# Editing a minibinder against an Actinobacillus delphinicola anti-sigma-factor antagonist

The binder covers a mostly helical surface of the anti-sigma-factor antagonist from Actinobacillus delphinicola, where hydrophobic side chains lie among aspartates and a loop arginine.

Target sequence: MQPSHPLCWDVITQDGNTHIYLNGELSRNTLMPLWDIYKKVEKEFFPPNPHIVWHFDKIVQLDSAGFALLCDFLHAGEQRGTQQIATCSPQFLTLADLFGLTSWMKGFLPATT

Starting 88-residue minibinder: GSALKEIKELFEDLVEEVAEIYLKQLAKGKFSEEAREPLRKLLWEAIKFEKALEKAESEEELKKIFKKGIKEFKKLYKKYLKILERNQ

Folding the sequences together gives this model.
């Protein structure tokens, strides 16, 4: 079965920052190509001591497996350098609250307005 | 219902359960890489076997994939549980 919103991603370096955009469905049905690339070449794609800017607002469908992958990325980014989440969806925030992860993420979640 | 549907539903539940275990352990904040790596592998393997089951074209192929998947999953889960016991 094909997802109605295939997962796509772009990595763009701008002003010394690494911007990572994710869009579409991020779920058990779509995540394996992203996870496979991340596992194989993680050190080669991220410069030493990077600053990563995550863009999650175009993820239109997110399940627990997809969220676990995002948290794994955030954990790894935390170990390598600095990061921020520039944008995220209500689904992302709901899952973060459900699993008690907002305290851990507080330093890189976007500011509330 | 077919045996295929029941087996696919089992792995769907398993993927969800492993993801929840991973997220709950991360939220505790003392999640060593030693304990984290087996959980990552369990999640990856559960998803891989779920996708392999989707491609099964016969009941014999389905049974073979299921037996292999459950065996590998049980081995990895047992390894994870032993690591948890050591880290308490």

Binder helix 1 runs from target R28 past S64 to F99, L101 and W104. Helix 2 covers target L31, M32 and W35, and both helices reach R28 and D72. All structures and outcomes here come from comparing computational predictions, not from measurement. Edited positions belong to the binder, and their contact partners to the target.

## Design 1: R to K at position 40

R40 rests against target D72 and forms a salt bridge with it. Lysine is predicted to improve binding, and this design becomes the current lead. K40 keeps the bridge and also touches W35, though that small difference does not clearly explain the gain.

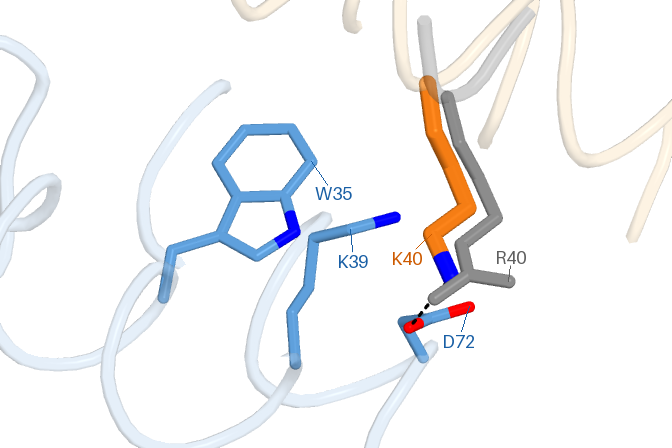
R (gray) to K (orange) at position 40, with target W35, K39 and D72 (blue). In every panel, a dashed line is a polar contact in that particular model; the description keeps to bonds found in a majority of the models.

## Design 2: E to Y at position 12, L to F at position 43

E12 makes a backbone hydrogen bond with target R28, and L43 lies against W35. Predicted affinity decreases sharply. Y12 leans on R28 without that bond, while F43 trades W35 for A65. The ring may fit poorly at 43, but either edit could be responsible.

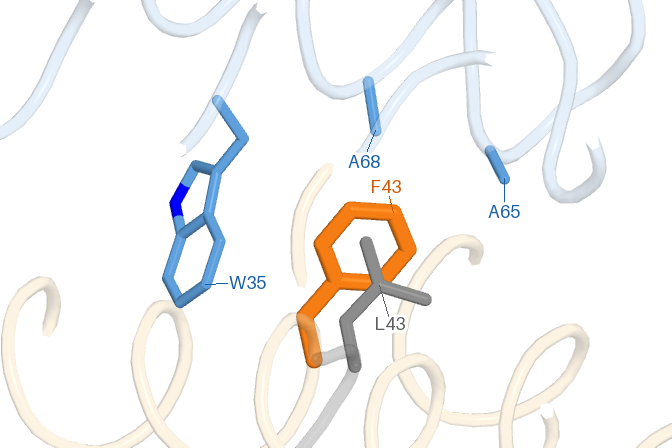
L to F at position 43, with target W35, A65 and A68.

## Design 3: E to D at position 16, Y to H at position 22

E16 forms a salt bridge with target R28 and hydrogen-bonds to S64; Y22 touches A68 and hydrogen-bonds to D72. The pair underperforms badly in silico. D16 keeps both polar links, but H22 loses its bond, and binder L26 leaves target L101 and W104. These losses may loosen helix 1.

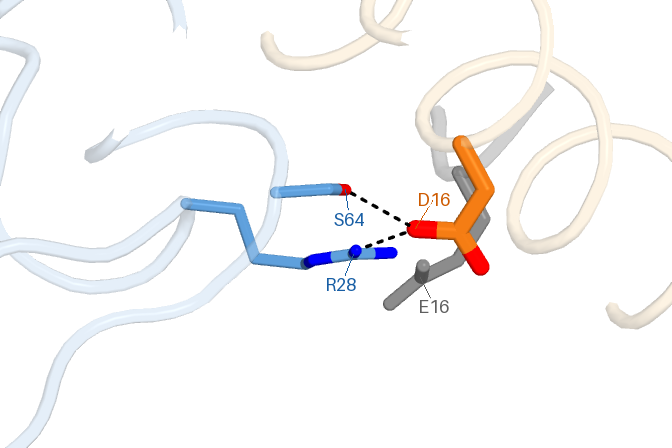
E to D at position 16, with target R28 and S64.

## Design 4: L to F at position 43, E to R at position 50

L43 contacts target W35, and E50 pairs with R28. Together the edits are predicted to weaken binding greatly. Both new residues only graze the target, and helix 1 loses contacts with R28 and S64. Excess bulk at 43 and repulsion between R50 and target R28 are both plausible causes.

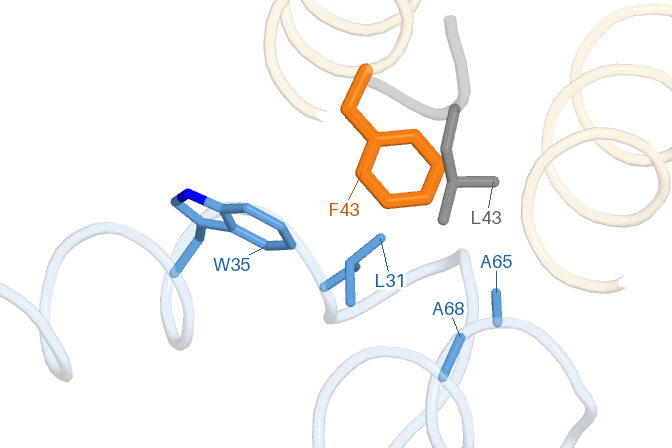
L to F at position 43, with target L31, W35, A65 and A68.

## Design 5: E to D at position 12, E to G at position 37

E12 has its backbone bond to target R28, whereas E37 makes no lasting contact. Predicted affinity is essentially unchanged, and neither edit is kept. D12 adds a salt bridge to R28, perhaps worth little because that arginine already has acidic partners.

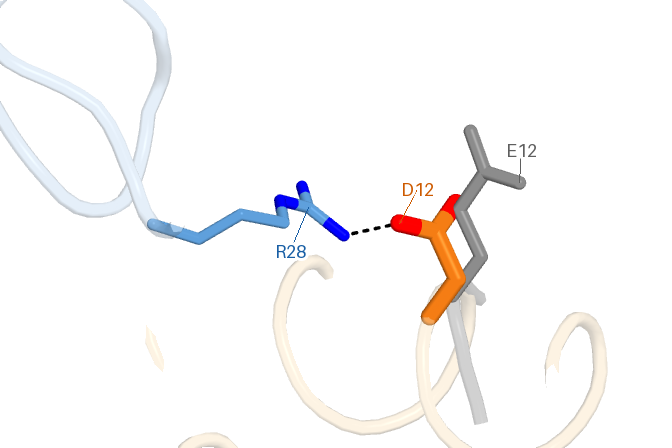
E to D at position 12, with target R28.

## Design 6: L to A at position 43

L43 sits against the ring of target W35. This single edit is expected to hurt substantially. A43 has no stable contact, and binder E12 loses its bond to target R28. Leucine probably supplies hydrophobic packing that a methyl group cannot replace.

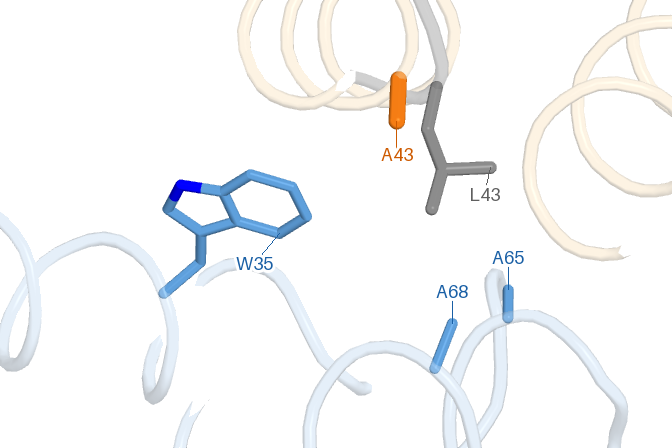
L to A at position 43, with target W35, A65 and A68.

## Design 7: E to R at position 16, I to V at position 47

E16 links target R28 and S64, while I47 touches R28, L31 and M32. The design underperforms the current lead in silico. R16 merely brushes S64, and V47 retains only M32. Reversing the charge beside R28 is a likely cost, although this pair does not isolate it.

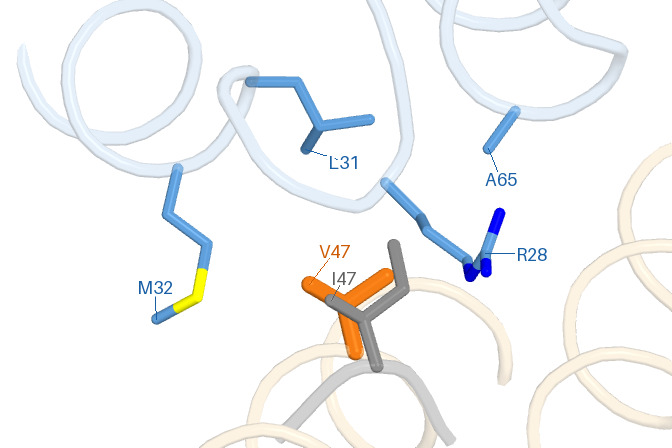
I to V at position 47, with target R28, L31, M32 and A65.

## Design 8: Y to R at position 22, E to Q at position 50

Y22 contacts target A68 and D72, and E50 bridges to R28. A large decrease in predicted affinity follows. R22 forms a salt bridge with D72 as binder K40 loses its own, and Q50 scarcely reaches R28. The new arginine may displace an existing partner while sacrificing the ring's packing.

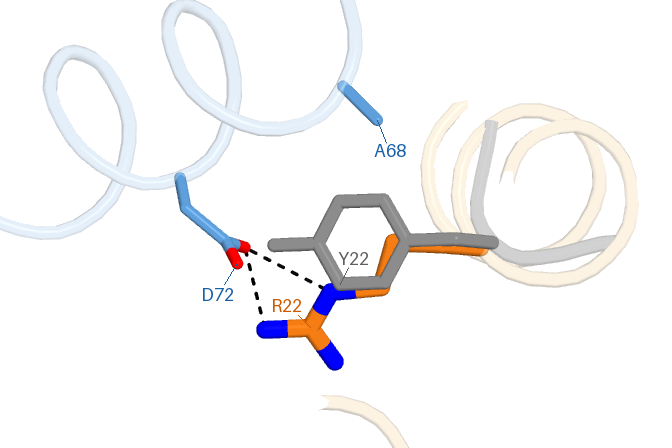
Y to R at position 22, with target A68 and D72.

## Design 9: E to Y at position 16, E to D at position 37

E16 engages target R28 and S64; E37 has no regular partner. The combination is predicted to impair binding. Y16 lies against S64 and F99, D37 stays free, and binder L43 loses target W35. The aromatic contact apparently fails to repay the lost polar links.

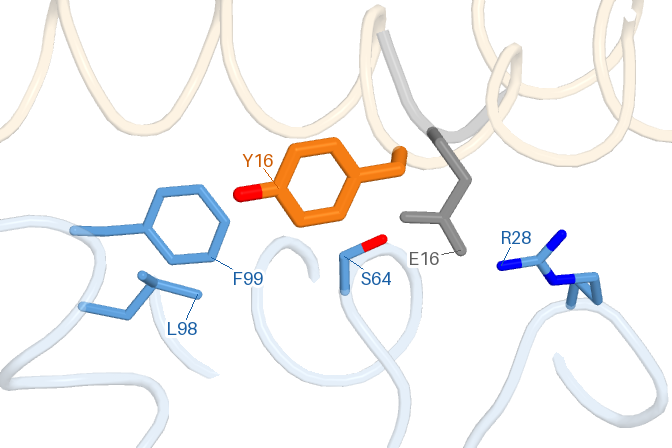
E to Y at position 16, with target R28, S64, L98 and F99.

## Design 10: E to D at position 12, K to N at position 40

E12 has a backbone bond with target R28, while K40 touches W35 and pairs with D72. Predicted affinity decreases. D12 again gains a salt bridge, but the short, neutral N40 hardly reaches D72. Since D12 is tolerated in design 5, losing lysine is the likelier cause.

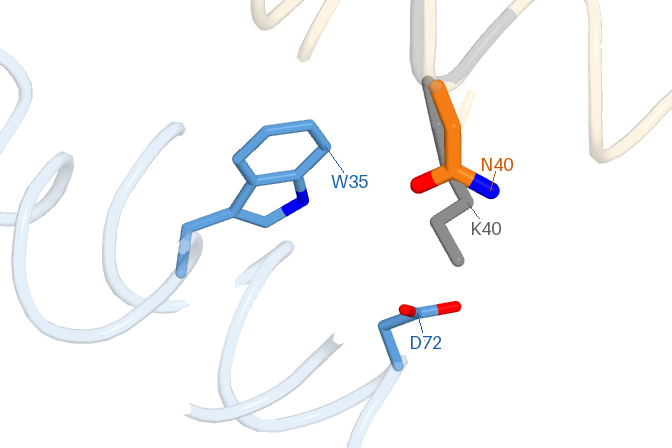
K to N at position 40, with target W35 and D72.

## Design 11: E to V at position 16, A to Q at position 27

E16 bonds to target R28 and S64, and A27 touches L101. These edits are expected to hurt. Q27 keeps L101 and adds G100, whereas V16 only skims R28 and S64. Valine's inability to form polar side-chain bonds may account for the result.

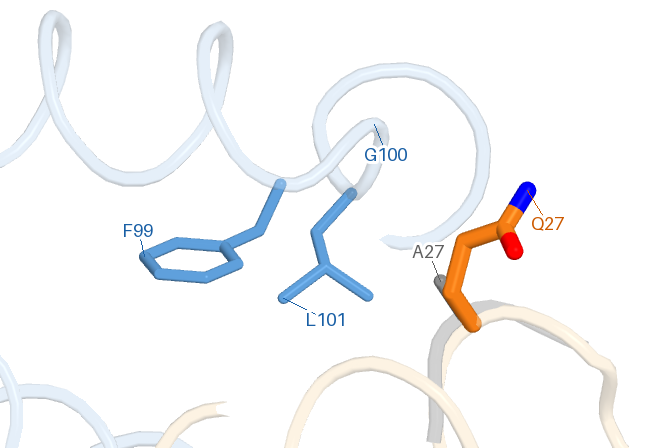
A to Q at position 27, with target F99, G100 and L101.

## Design 12: E to D at position 16, I to E at position 21

E16 engages target R28 and S64 but lies near the like-charged D63; I21 has no persistent contact. The design outperforms the current lead in silico and replaces it. D16 keeps both bonds without approaching D63, E21 stays free, and binder L23 gains target L101. Reduced repulsion may contribute, but neither edit is tested alone.

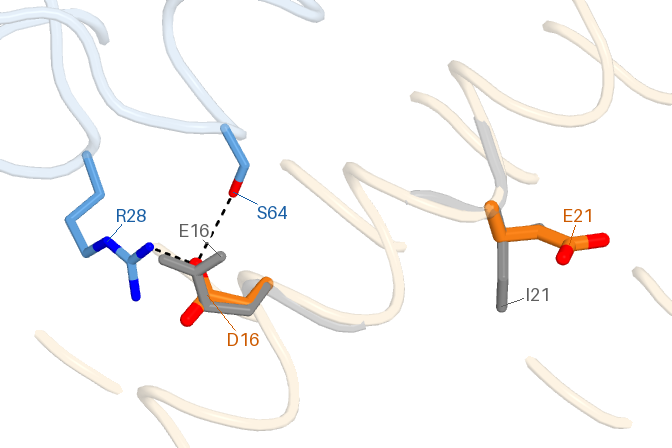
E to D at position 16 and I to E at position 21, with target R28 and S64.

## Design 13: Y to F at position 22, I to K at position 47

Y22 hydrogen-bonds to target D72, and I47 nestles among R28, L31 and M32. The edits are predicted to impair binding severely. No reliable binding arrangement emerges, so new contacts cannot be assigned. Removing the hydroxyl or placing a charge in a hydrophobic site could each be costly.

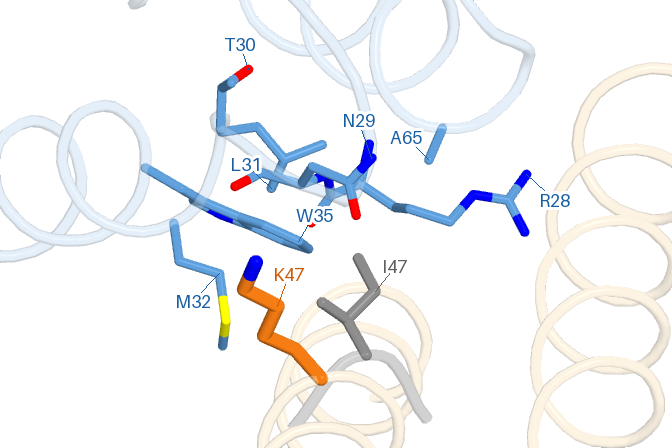
I to K at position 47, overlaid on the earlier pose, with target R28, L31, M32 and W35.

## Design 14: L to I at position 26, L to A at position 43

L26 touches target L101 and W104, and L43 touches W35. Here predicted affinity decreases. Both positions keep their partners and I26 adds C71, but binder I47 loses target R28. Design 6 suggests that alanine is the liability, even though it reaches W35 here.

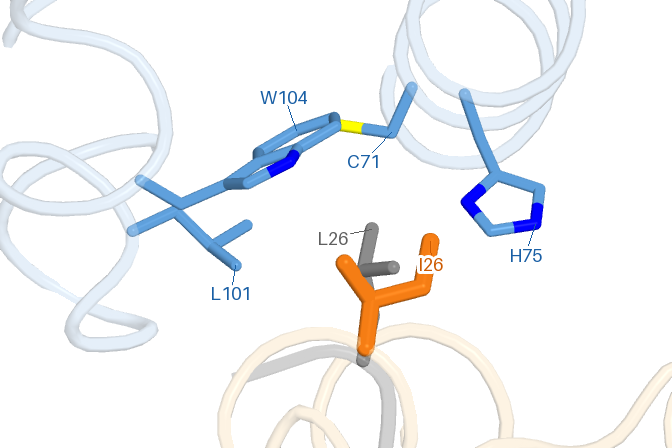
L to I at position 26, with target C71, H75, L101 and W104.

## Design 15: A to R at position 27, W to F at position 44

A27 meets target L101, while W44 covers M32 and W35. The pair is predicted to weaken binding. R27 exchanges L101 for G100 and a hydrogen bond to the F99 backbone, and F44 holds only M32. Lost hydrophobic contact at either site could explain this.

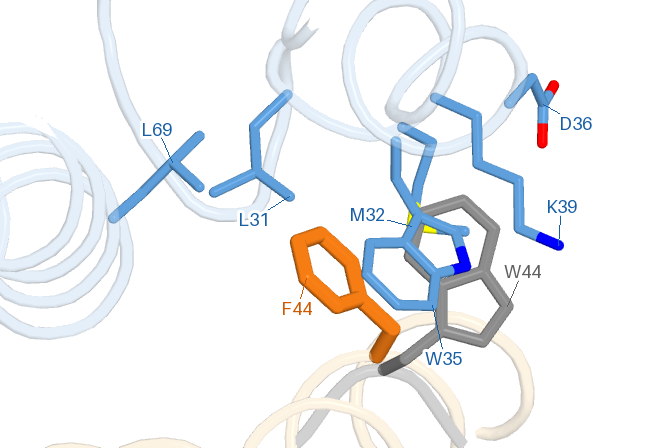
W to F at position 44, with target M32, W35, D36 and K39.

## Design 16: W to Y at position 44, K to N at position 51

W44 lies on target M32 and W35; K51 only brushes R28, N29 and M32. The edits are predicted to strengthen binding, and both enter the current lead. Y44 keeps the packing, reaches K39 and hydrogen-bonds to D36, while N51 bonds to the R28 backbone. Either new hydrogen bond may help secure helix 2.

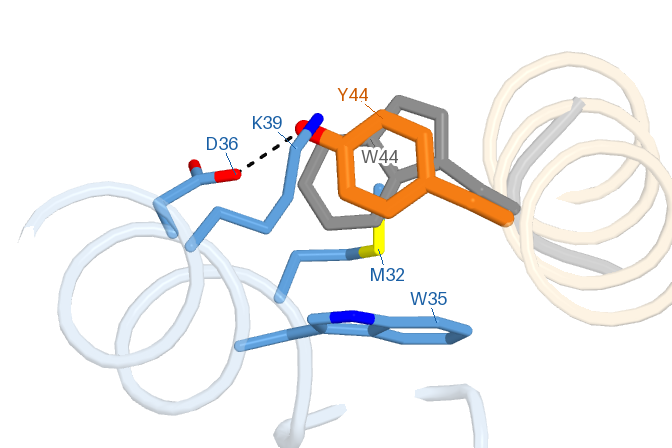
W to Y at position 44, with target M32, W35, D36 and K39.

## Design 17: K to R at position 40, Y to Q at position 44

K40 pairs with target D72, and Y44 spans M32, W35, D36 and K39. In silico, this design underperforms. R40 keeps the salt bridge, but Q44 loses D36 and K39, and binder N51 loses its bond to target R28. Glutamine probably lacks tyrosine's reach and rigidity.

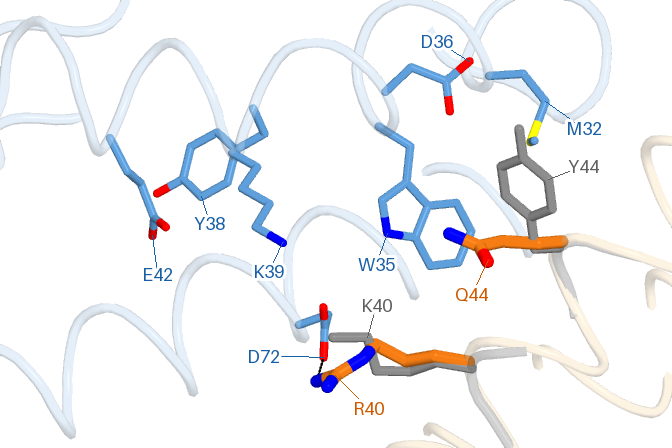
K to R at position 40 and Y to Q at position 44, with target M32, W35, D36, K39 and D72.

## Design 18: K to R at position 40, E to S at position 50

K40 and E50 form salt bridges with target D72 and R28, respectively. Predicted affinity holds about level, so the current lead stays. R40 preserves its bridge, while S50 loses contact. The bridge from position 50 seems dispensable here, unless the edits offset each other.

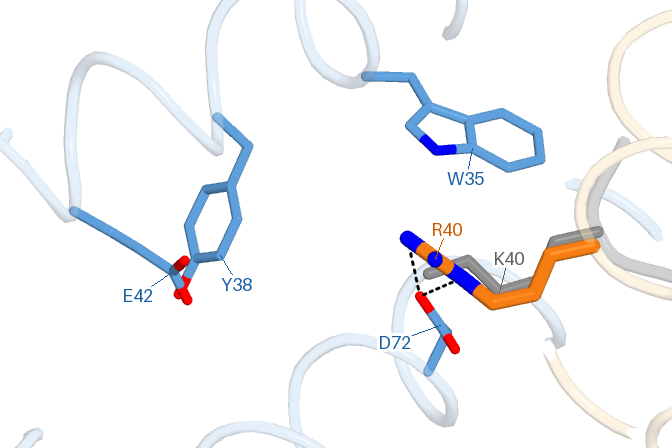
K to R at position 40, with target W35, Y38, E42 and D72.

## Design 19: I to V at position 47

I47 contacts target R28, L31 and M32. The edit is expected to make little difference and is not kept. V47 gives up only L31, suggesting that a slightly smaller hydrophobic side chain suffices.

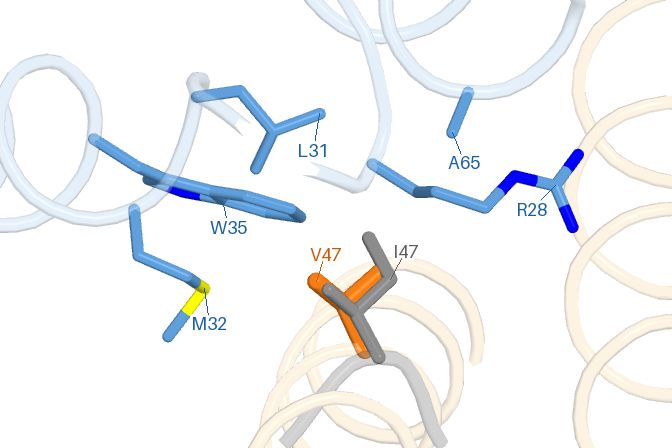
I to V at position 47, with target R28, L31, M32, W35 and A65.

## The final design and what the target wants

Design 16 is the best overall, with predicted affinity far above that of the start. It carries D16, E21, K40, Y44 and N51.

Final sequence: GSALKEIKELFEDLVDEVAEEYLKQLAKGKFSEEAREPLKKLLYEAIKFENALEKAESEEELKKIFKKGIKEFKKLYKKYLKILERNQ

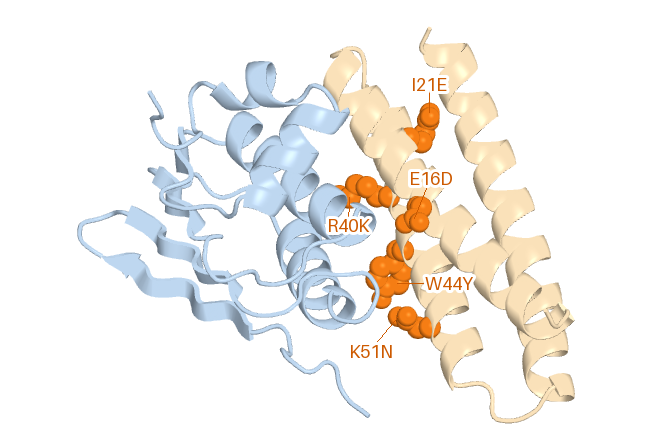
The final complex, with the target pale blue, the binder pale orange and changed side chains as orange spheres.

The predictions favor hydrophobic packing flanked by matched polar groups. On helix 2, that means leucine at 43 against target W35, isoleucine or valine at 47 against M32, and tyrosine at 44 reaching D36, accompanied by asparagine at 51. On helix 1, binder L23 (never edited), L26 and A27 cover the patch around target L101.

Target R28 and S64 favor an acid at 16, best as aspartate alongside binder E21. Target D72 favors tyrosine at 22 and a positive charge at 40, with lysine preferred in the direct comparison.

The predictions argue against alanine at 43. On the less certain evidence of paired edits, they also disfavor phenylalanine at 43, phenylalanine or glutamine at 44, and positive charges at 16, 47 or 50, all near target R28.